A minibinder for Alicyclobacillus ATP synthase subunit delta

This site on ATP synthase subunit delta from Alicyclobacillus poses a problem of mixed chemistry. Its mostly helical surface sets aromatic and aliphatic side chains among charged and very small ones, so a binder must fit an uneven patch while paying for any polar group it takes out of water.

Target sequence: MLTGAVANRYARALVSYAQEHGAVEDIGAQLGKIRAFLGASKELSQFLASPVVATESKIKALEGVLGEPLRADVARFLAILLDRGRGSYVALVADRYQELADALNGRVRVEIETAQPLTEADLDELVRRLTEACGKTVVAKVIENPALIAGVRIHMGHRVLDATTANALRQFRDSLLARAVRKEGIR

Starting minibinder, 69 residues: MSKEEEFKEALKKATRKFFEIAGKKPTKKQLRELRRKLKKAKRYYKKYPEFASPEDRNLIRYMEKYLAQ

A model of the two together, with the target as the first chain:
């Protein structure tokens, strides 16, 4: 798709700038906040894409919905996109930037589906164990799923682990570190 | 429609009106219309704050700030 190729080019340029200036994570954090609002509001997305709205007004609106000023480098980058009429690309550029930043930093994102809310301590321990087992920094997103009677389901790249919270780390570790060994009915 | 769907629809209408006038100089009529739409969304929000995502809450606060000028 033409849109995807263009968005990738912008994202690579921004990641390259960010690496040079030691700002990969700071820029990523602000892009992530912007991305969340674009996902929550089609109206904001349409506003950014509008050819009749000045770039300065679009930047002000983004700062307003975020409740904080944009970083100078993020504002300049977005102004380039917006001046070229590419406000509709912002969400895809943010997504592609996150993918590139994750690759650079040895980071993996996981989704943790849970039947009931995890305590902060249980979540922290799960994240820590997952990080130790895979050798990468784990960033977790918790999603409540009432269809799960009990336990958790962990999505990590292409892998899915169905486990109770008590067993999740053992199963994860076994799945990553296991050699071909016959299993004995362990959940 | 559920009450949550009614809230989301009311907020969507307020947000649409807001972004129609943002970045331009609004007329008094446009500001009154935005106030009416936001008031409807806020009525649901006051009763059922759990329906509002963090993004919804920020949108409401931004529109309030805009109208307070």
């Amino acid at each position: 798709m033409l849109t995807g190729a263009v968005a990738n080019r912008y994202a690579r340029a921004l990641v390259s700038y960010a690496q040079e200036h030691g700002a990969v994570e700071d820029i990523g954090a602000q892009l992530g906040k912007i991305r969340a609002f674009l996902g929550a509001s089609k109206e904001l997305s349409q506003f950014l894409a509008s050819p009749v709205v000045a770039t300065e007004s679009k930047i002000k609106a983004l700062e307003g919905v975020l409740g904080e000023p944009l970083r100078a480098d993020v504002a300049r980058f977005l102004a380039i996109l917006l001046d070229r009429g590419r406000g509709s690309y912002v969400a895809l550029v943010a997504d592609r930037y996150q993918e590139l930043a994750d690759a650079l930093n040895g980071r993996v994102r996981v989704e943790i589906e849970t039947a009931q809310p995890l305590t902060e301590a249980d979540l922290d321990e799960l994240v820590r164990r997952l990080t130790e087992a895979c050798g990468k920094t784990v960033v977790a997103k918790v999603i409540e799923n009432p269809a799960l009677i009990a336990g958790v389901r962990i999505h990590m790249g292409h892998r899915v682990l169905d486990a109770t919270t008590a067993n999740a780390l053992r199963q994860f570790r076994d799945s990553l570190l296991a050699r071909a060994v016959r299993k004995e009915g362990i959940r | 429609m559920s009450k949550e769907e009614e809230f989301k629809e009311a907020l969507k209408k307020a947000t649409r009106k807001f972004f129609e006038i943002a970045g331009k100089k609004p007329t008094k009529k446009q500001l009154r219309e935005l106030r009416r739409k936001l008031k409807k969304a806020k009525r649901y929000y006051k009763k059922y704050p759990e329906f509002a995502s963090p993004e919804d809450r920020n949108l409401i606060r931004y529109m309030e700030k805009y109208l307070a000028q």

All structures and outcomes here come from computation, and none from experiment. The starting design, which has no reliably modelled binding position, is the first running best. Every substitution is in the binder, and each variant is built on the running best and compared with it.

1. My guess from the modelling is that K12R strengthens binding. The binder now takes up a defined position, with Arg12 on its first helix just grazing target Glu43. Arginine keeps lysine's charge but reaches farther, which may suit that carboxylate, although so light a contact hardly explains the whole change. K12R is carried forward.

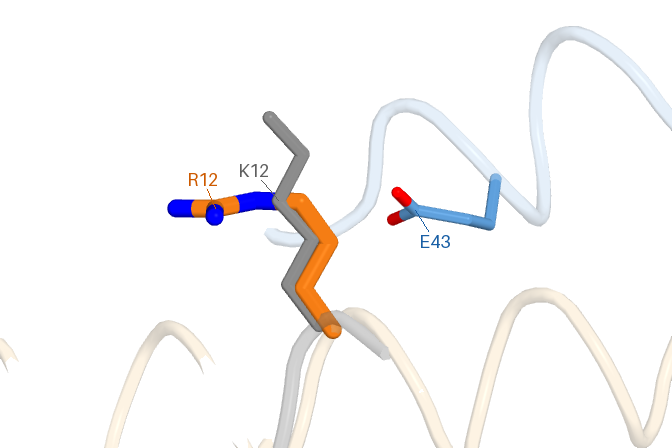
K12R beside target Glu43, with the old side chain gray, the new one orange and the target residue blue. Here and below, any dashes link polar atoms that lie close in one sampled model; the text counts only contacts that most of the models share.

2. On the matter of R16Y with E55R, predicted binding suffers greatly. In the running best, binder Arg16 on helix 1 forms a salt bridge with target Glu43, while binder Glu55 on helix 3 lies against target Ala36, Phe37 and Ala40. The variant cannot be placed with confidence. Tyrosine gives up the charge pair, and arginine may fit the nonpolar patch poorly, but the effects are not separated here.

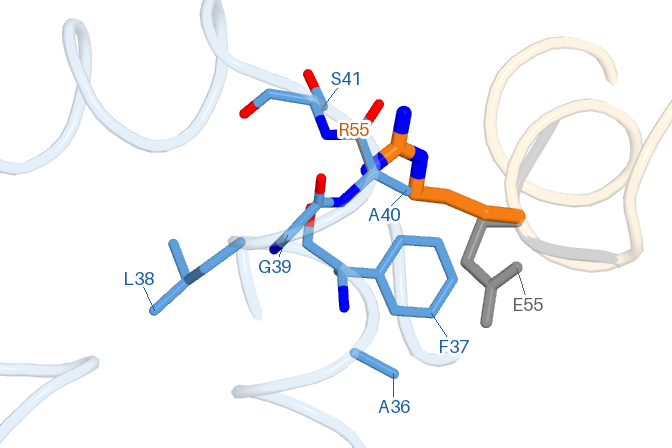
E55R near target Ala36, Phe37, Ala40 and Ser41.

3. In the model, R12E with F19H renders the binder far less sticky toward the target. Binder Phe19 on helix 1 rests against target Glu43, Leu44 and Phe47 beforehand, and no dependable arrangement remains afterward. Histidine offers these neighbours a smaller, more polar ring, and binder Glu12 may repel target Glu43. Either could account for the loss.

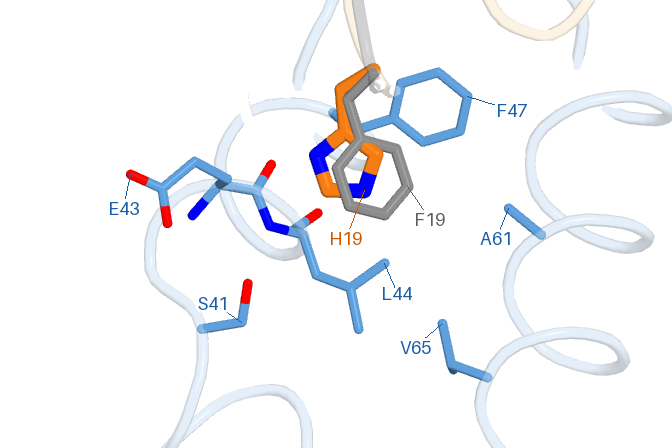
F19H among target Glu43, Leu44 and Phe47.

4. In silico, the Y62F variant's affinity declines relative to the running best. Binder Tyr62 on helix 3 covers target Ala61, Gly64 and Val65, and removing only its hydroxyl leaves the binding position uncertain. No hydrogen bond from that hydroxyl to the target is seen, so the contacts do not explain the preference for tyrosine.

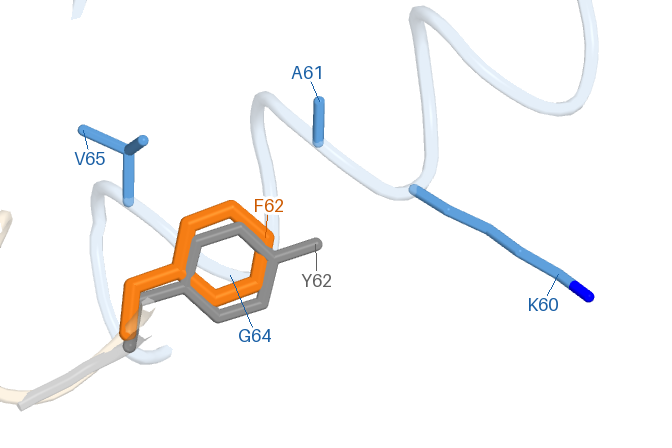
Y62F beside target Lys60, Ala61, Gly64 and Val65.

5. My expectation is that T15N with F19K weakens binding severely. Binder Thr15 leans on target Glu43, one helical turn from binder Phe19, and with both replaced the model finds no convincing complex. Lysine could in principle pair with the glutamate, but it is probably a poor substitute for a ring against target Leu44 and Phe47. The share due to T15N is unknown.

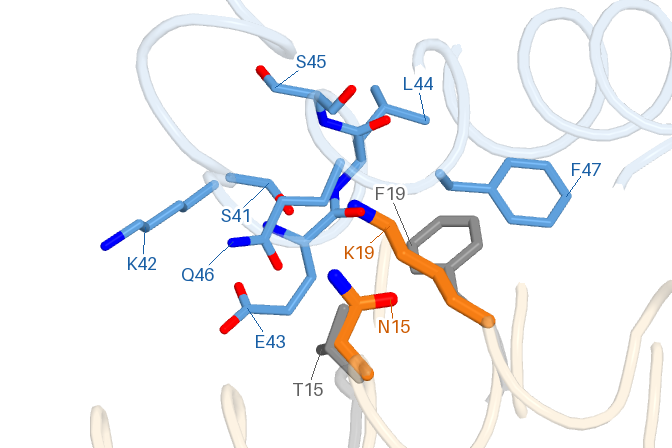
T15N and F19K facing target Glu43, Leu44 and Phe47.

6. As for F19W with Y62H, computed binding suffers heavily. The aromatic contacts of binder helices 1 and 3 change together, and the binder loses its defined placement. Tryptophan may be too bulky beside target Leu44 and Phe47, or histidine too small and polar to cover target Gly64 and Val65. Simply keeping a ring at both positions appears insufficient.

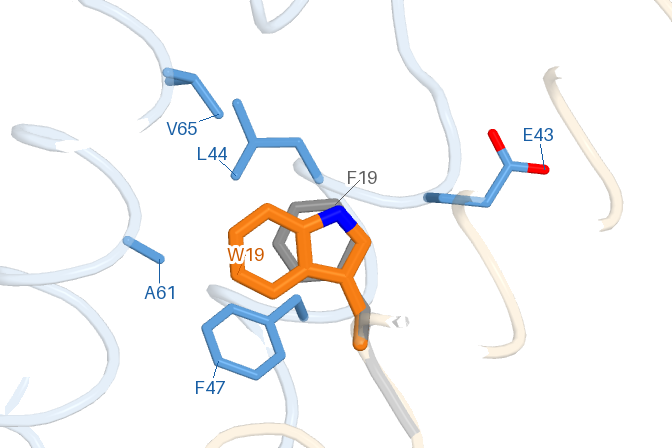
F19W among target Glu43, Leu44, Phe47, Ala61 and Val65.

7. As modelled, G23I with E55R makes the binder much less sticky toward the target. Gly23, in a binder loop, only brushes target Phe47 and Ser57, and the variant gives no trustworthy contacts to compare. Branched isoleucine may strain a loop that glycine accommodates easily. E55R is shared with variant 2, which casts suspicion on it without isolating it.

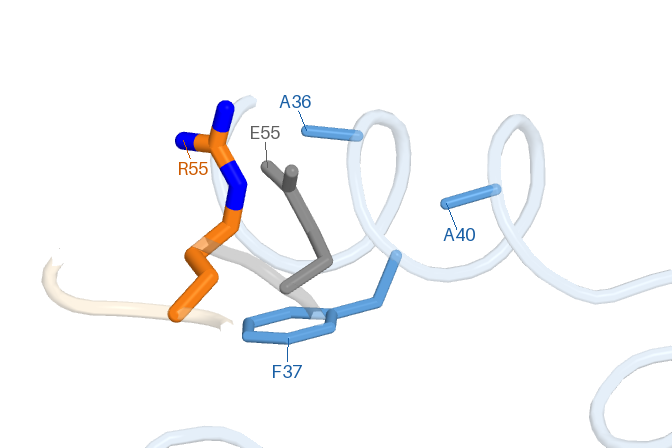
E55R beside target Ala36, Phe37 and Ala40.

8. In silico, the affinity of the variant carrying R16V and N58S falls below that of the running best. Binder Asn58 on helix 3 touches target Phe37 and hydrogen-bonds to the backbone of target Val65. Serine may be too short to make that bond, and valine cannot keep binder Arg16's salt bridge. The new complex is too uncertain to distinguish these explanations.

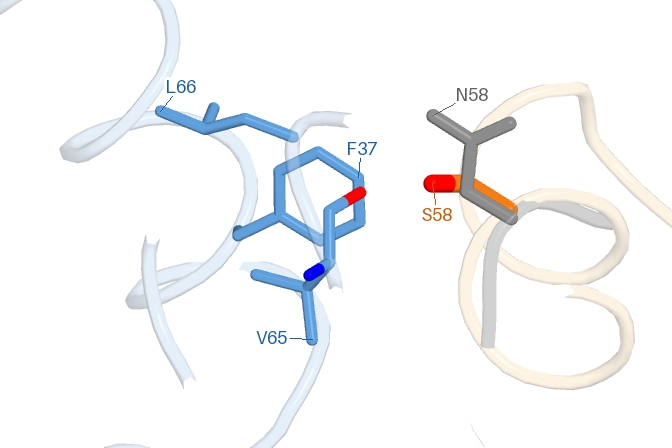
N58S near target Phe37, Val65 and Leu66.

9. My prediction is that L59A weakens binding sharply. Binder Leu59 on helix 3 makes only glancing contact with target Ser41 and Val65, yet trimming it to a methyl group leaves no settled complex. Those contacts alone do not explain so large a loss. Leucine's bulk may exclude water or support the binder's own helices.

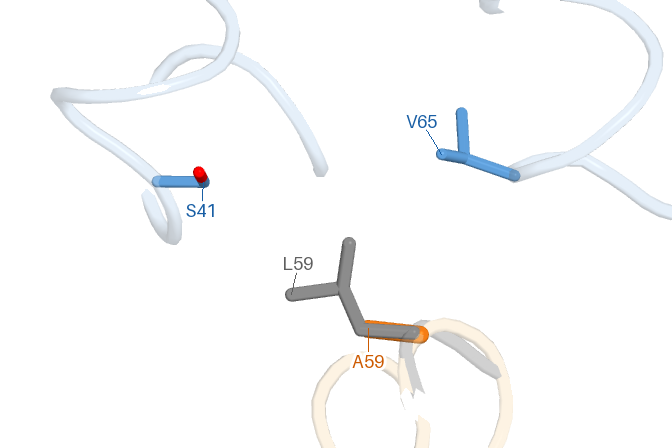
L59A beside target Ser41 and Val65.

10. On the matter of R16H, predicted binding is essentially unaffected. Binder Arg16's salt bridge with target Glu43 gives way to a faint touch from histidine. The bridge therefore seems to contribute little, perhaps because water competes well for both charges. This also suggests that its loss alone does not explain variants 2 and 8. The running best keeps Arg16.

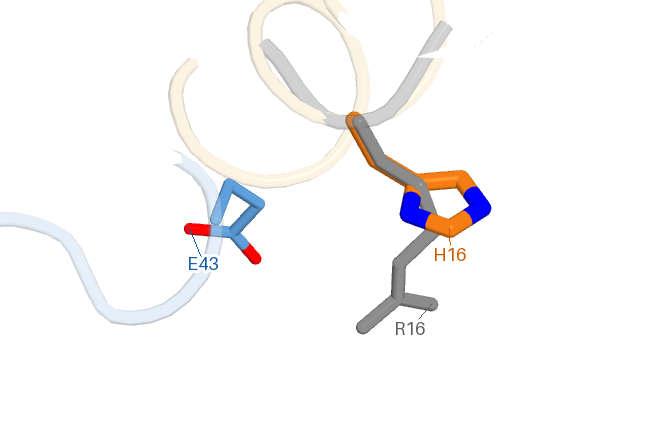
R16H beside target Glu43.

11. In the model, L59M renders the binder stickier toward the target. Where leucine only skims target Ser41 and Val65, binder Met59 settles against that valine. Its longer, unbranched side chain plausibly reaches the surface more easily. Together with the alanine result, this suggests that nonpolar reach matters here. L59M joins K12R in the running best.

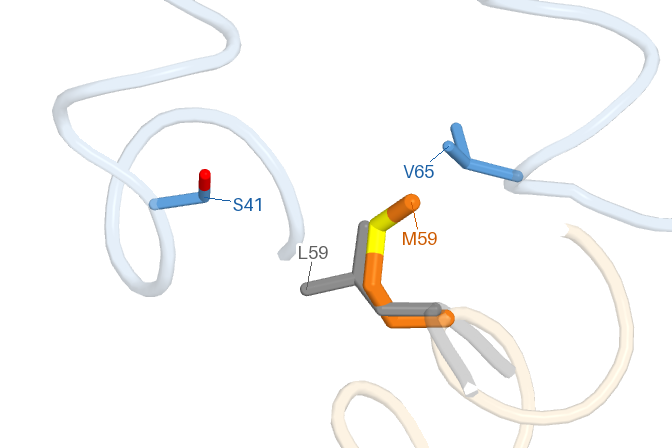
L59M beside target Ser41 and Val65.

12. In silico, the variant with E55R and M59W drops far below the running best in affinity. Binder Met59's packing against target Val65 is replaced by an interface that cannot be assigned reliably. Rigid, broad tryptophan may overfill the space that methionine fits. However, every variant containing E55R has fared badly, so tryptophan cannot be blamed by itself.

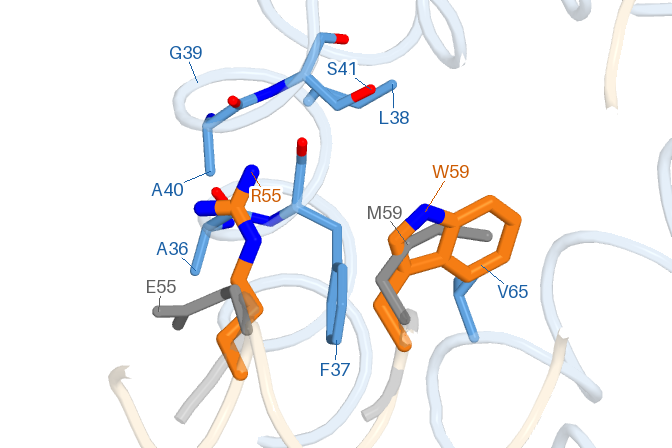
E55R and M59W near target Ala36, Phe37, Ala40, Ser41 and Val65.

13. My guess from the computation is that A22F with E55I strengthens binding greatly. In the binder loop, Ala22 meets only target Phe47, whereas Phe22 also spreads over target Ser57, Lys60 and Ala61. Binder Ile55 keeps glutamate's contacts with target Ala36, Phe37 and Ala40 without bringing a charge to them. Binder Tyr62 meanwhile loses contact with target Ala61. Both substitutions plausibly bury more nonpolar surface, and neither can be credited alone. Both are carried forward.

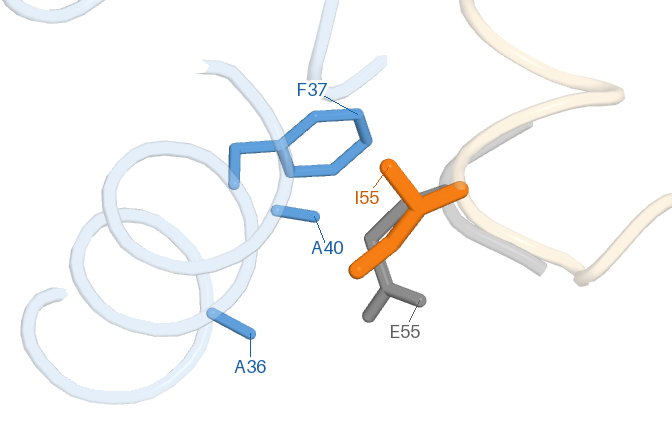
E55I beside target Ala36, Phe37 and Ala40.

14. As for I55F with R61Q, predicted binding improves. Binder Phe55 leaves target Ala36, stays on target Phe37 and Ala40, and extends to target Ser41 and Val65. On the same helix, binder Arg61's hydrogen bond to the backbone of target Gly64 is lost, and Gln61 makes no lasting contact. The ring's broader packing may outweigh that loss, though the substitutions are not tested apart. Both enter the running best.

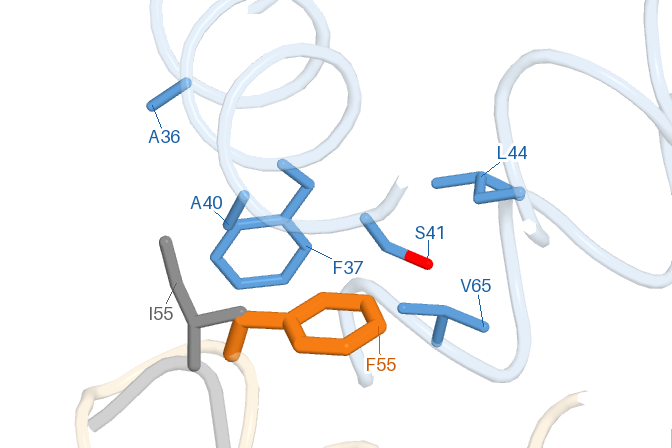
I55F among target Ala36, Phe37, Ala40, Ser41, Leu44 and Val65.

15. As modelled, R12N with G23T leaves the binder less sticky toward the target. In the running best, binder Arg12 now both lies against target Glu43 and forms a salt bridge with it, while neutral Asn12 keeps only the packing. Binder Thr23 rests on target Phe47 in place of glycine's light touch on target Ser57. Elsewhere, binder Phe22 loses target Ser57 and binder Met59 loses target Val65. The missing charge pair or a shifted loop could be responsible, and neither substitution is kept.

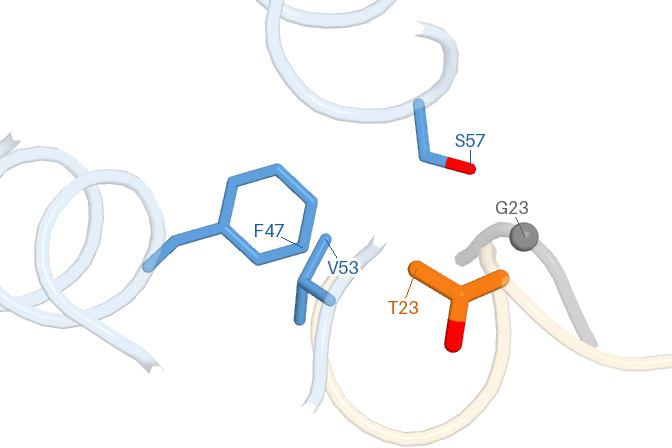
G23T near target Phe47, Val53 and Ser57.

The best design overall is variant 14, which differs from the start by K12R, A22F, E55F, L59M and R61Q. It has a confidently modelled interface and is predicted to bind far better than the start.

Final sequence: MSKEEEFKEALRKATRKFFEIFGKKPTKKQLRELRRKLKKAKRYYKKYPEFASPFDRNMIQYMEKYLAQ

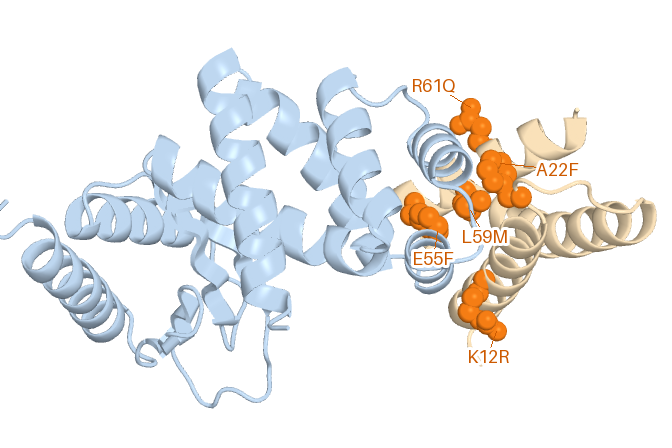
The whole final complex, with the target pale blue, the binder pale orange and the side chains that differ from the start as orange spheres.

The predictions favor a binder that covers this site with large nonpolar side chains. On helix 1 and the following loop, they favor Phe19 against target Glu43, Leu44 and Phe47, and Phe22 across target Phe47, Ser57, Lys60 and Ala61. On helix 3, they favor Phe55 over target Phe37, Ala40, Ser41 and Val65, flexible Met59 against target Val65, and Tyr62 over target Gly64 and Val65. Polar contacts complete the modelled interface: binder Arg12 pairs with target Glu43, binder Thr15 rests on the same glutamate, and binder Asn58 hydrogen-bonds to the backbone of target Val65 and Leu66. The choices at binder positions 12, 59 and 62 are supported by single substitutions, while the others rest on pairs.

The predictions disfavor cutting binder position 59 down to alanine or removing the hydroxyl from binder Tyr62. With less certainty, since these changes come in pairs, they also disfavor arginine at binder position 55, replacing binder Phe19 with a polar or larger residue, shortening binder Asn58, putting a branched side chain at binder position 23, and giving up the positive charge at binder position 12.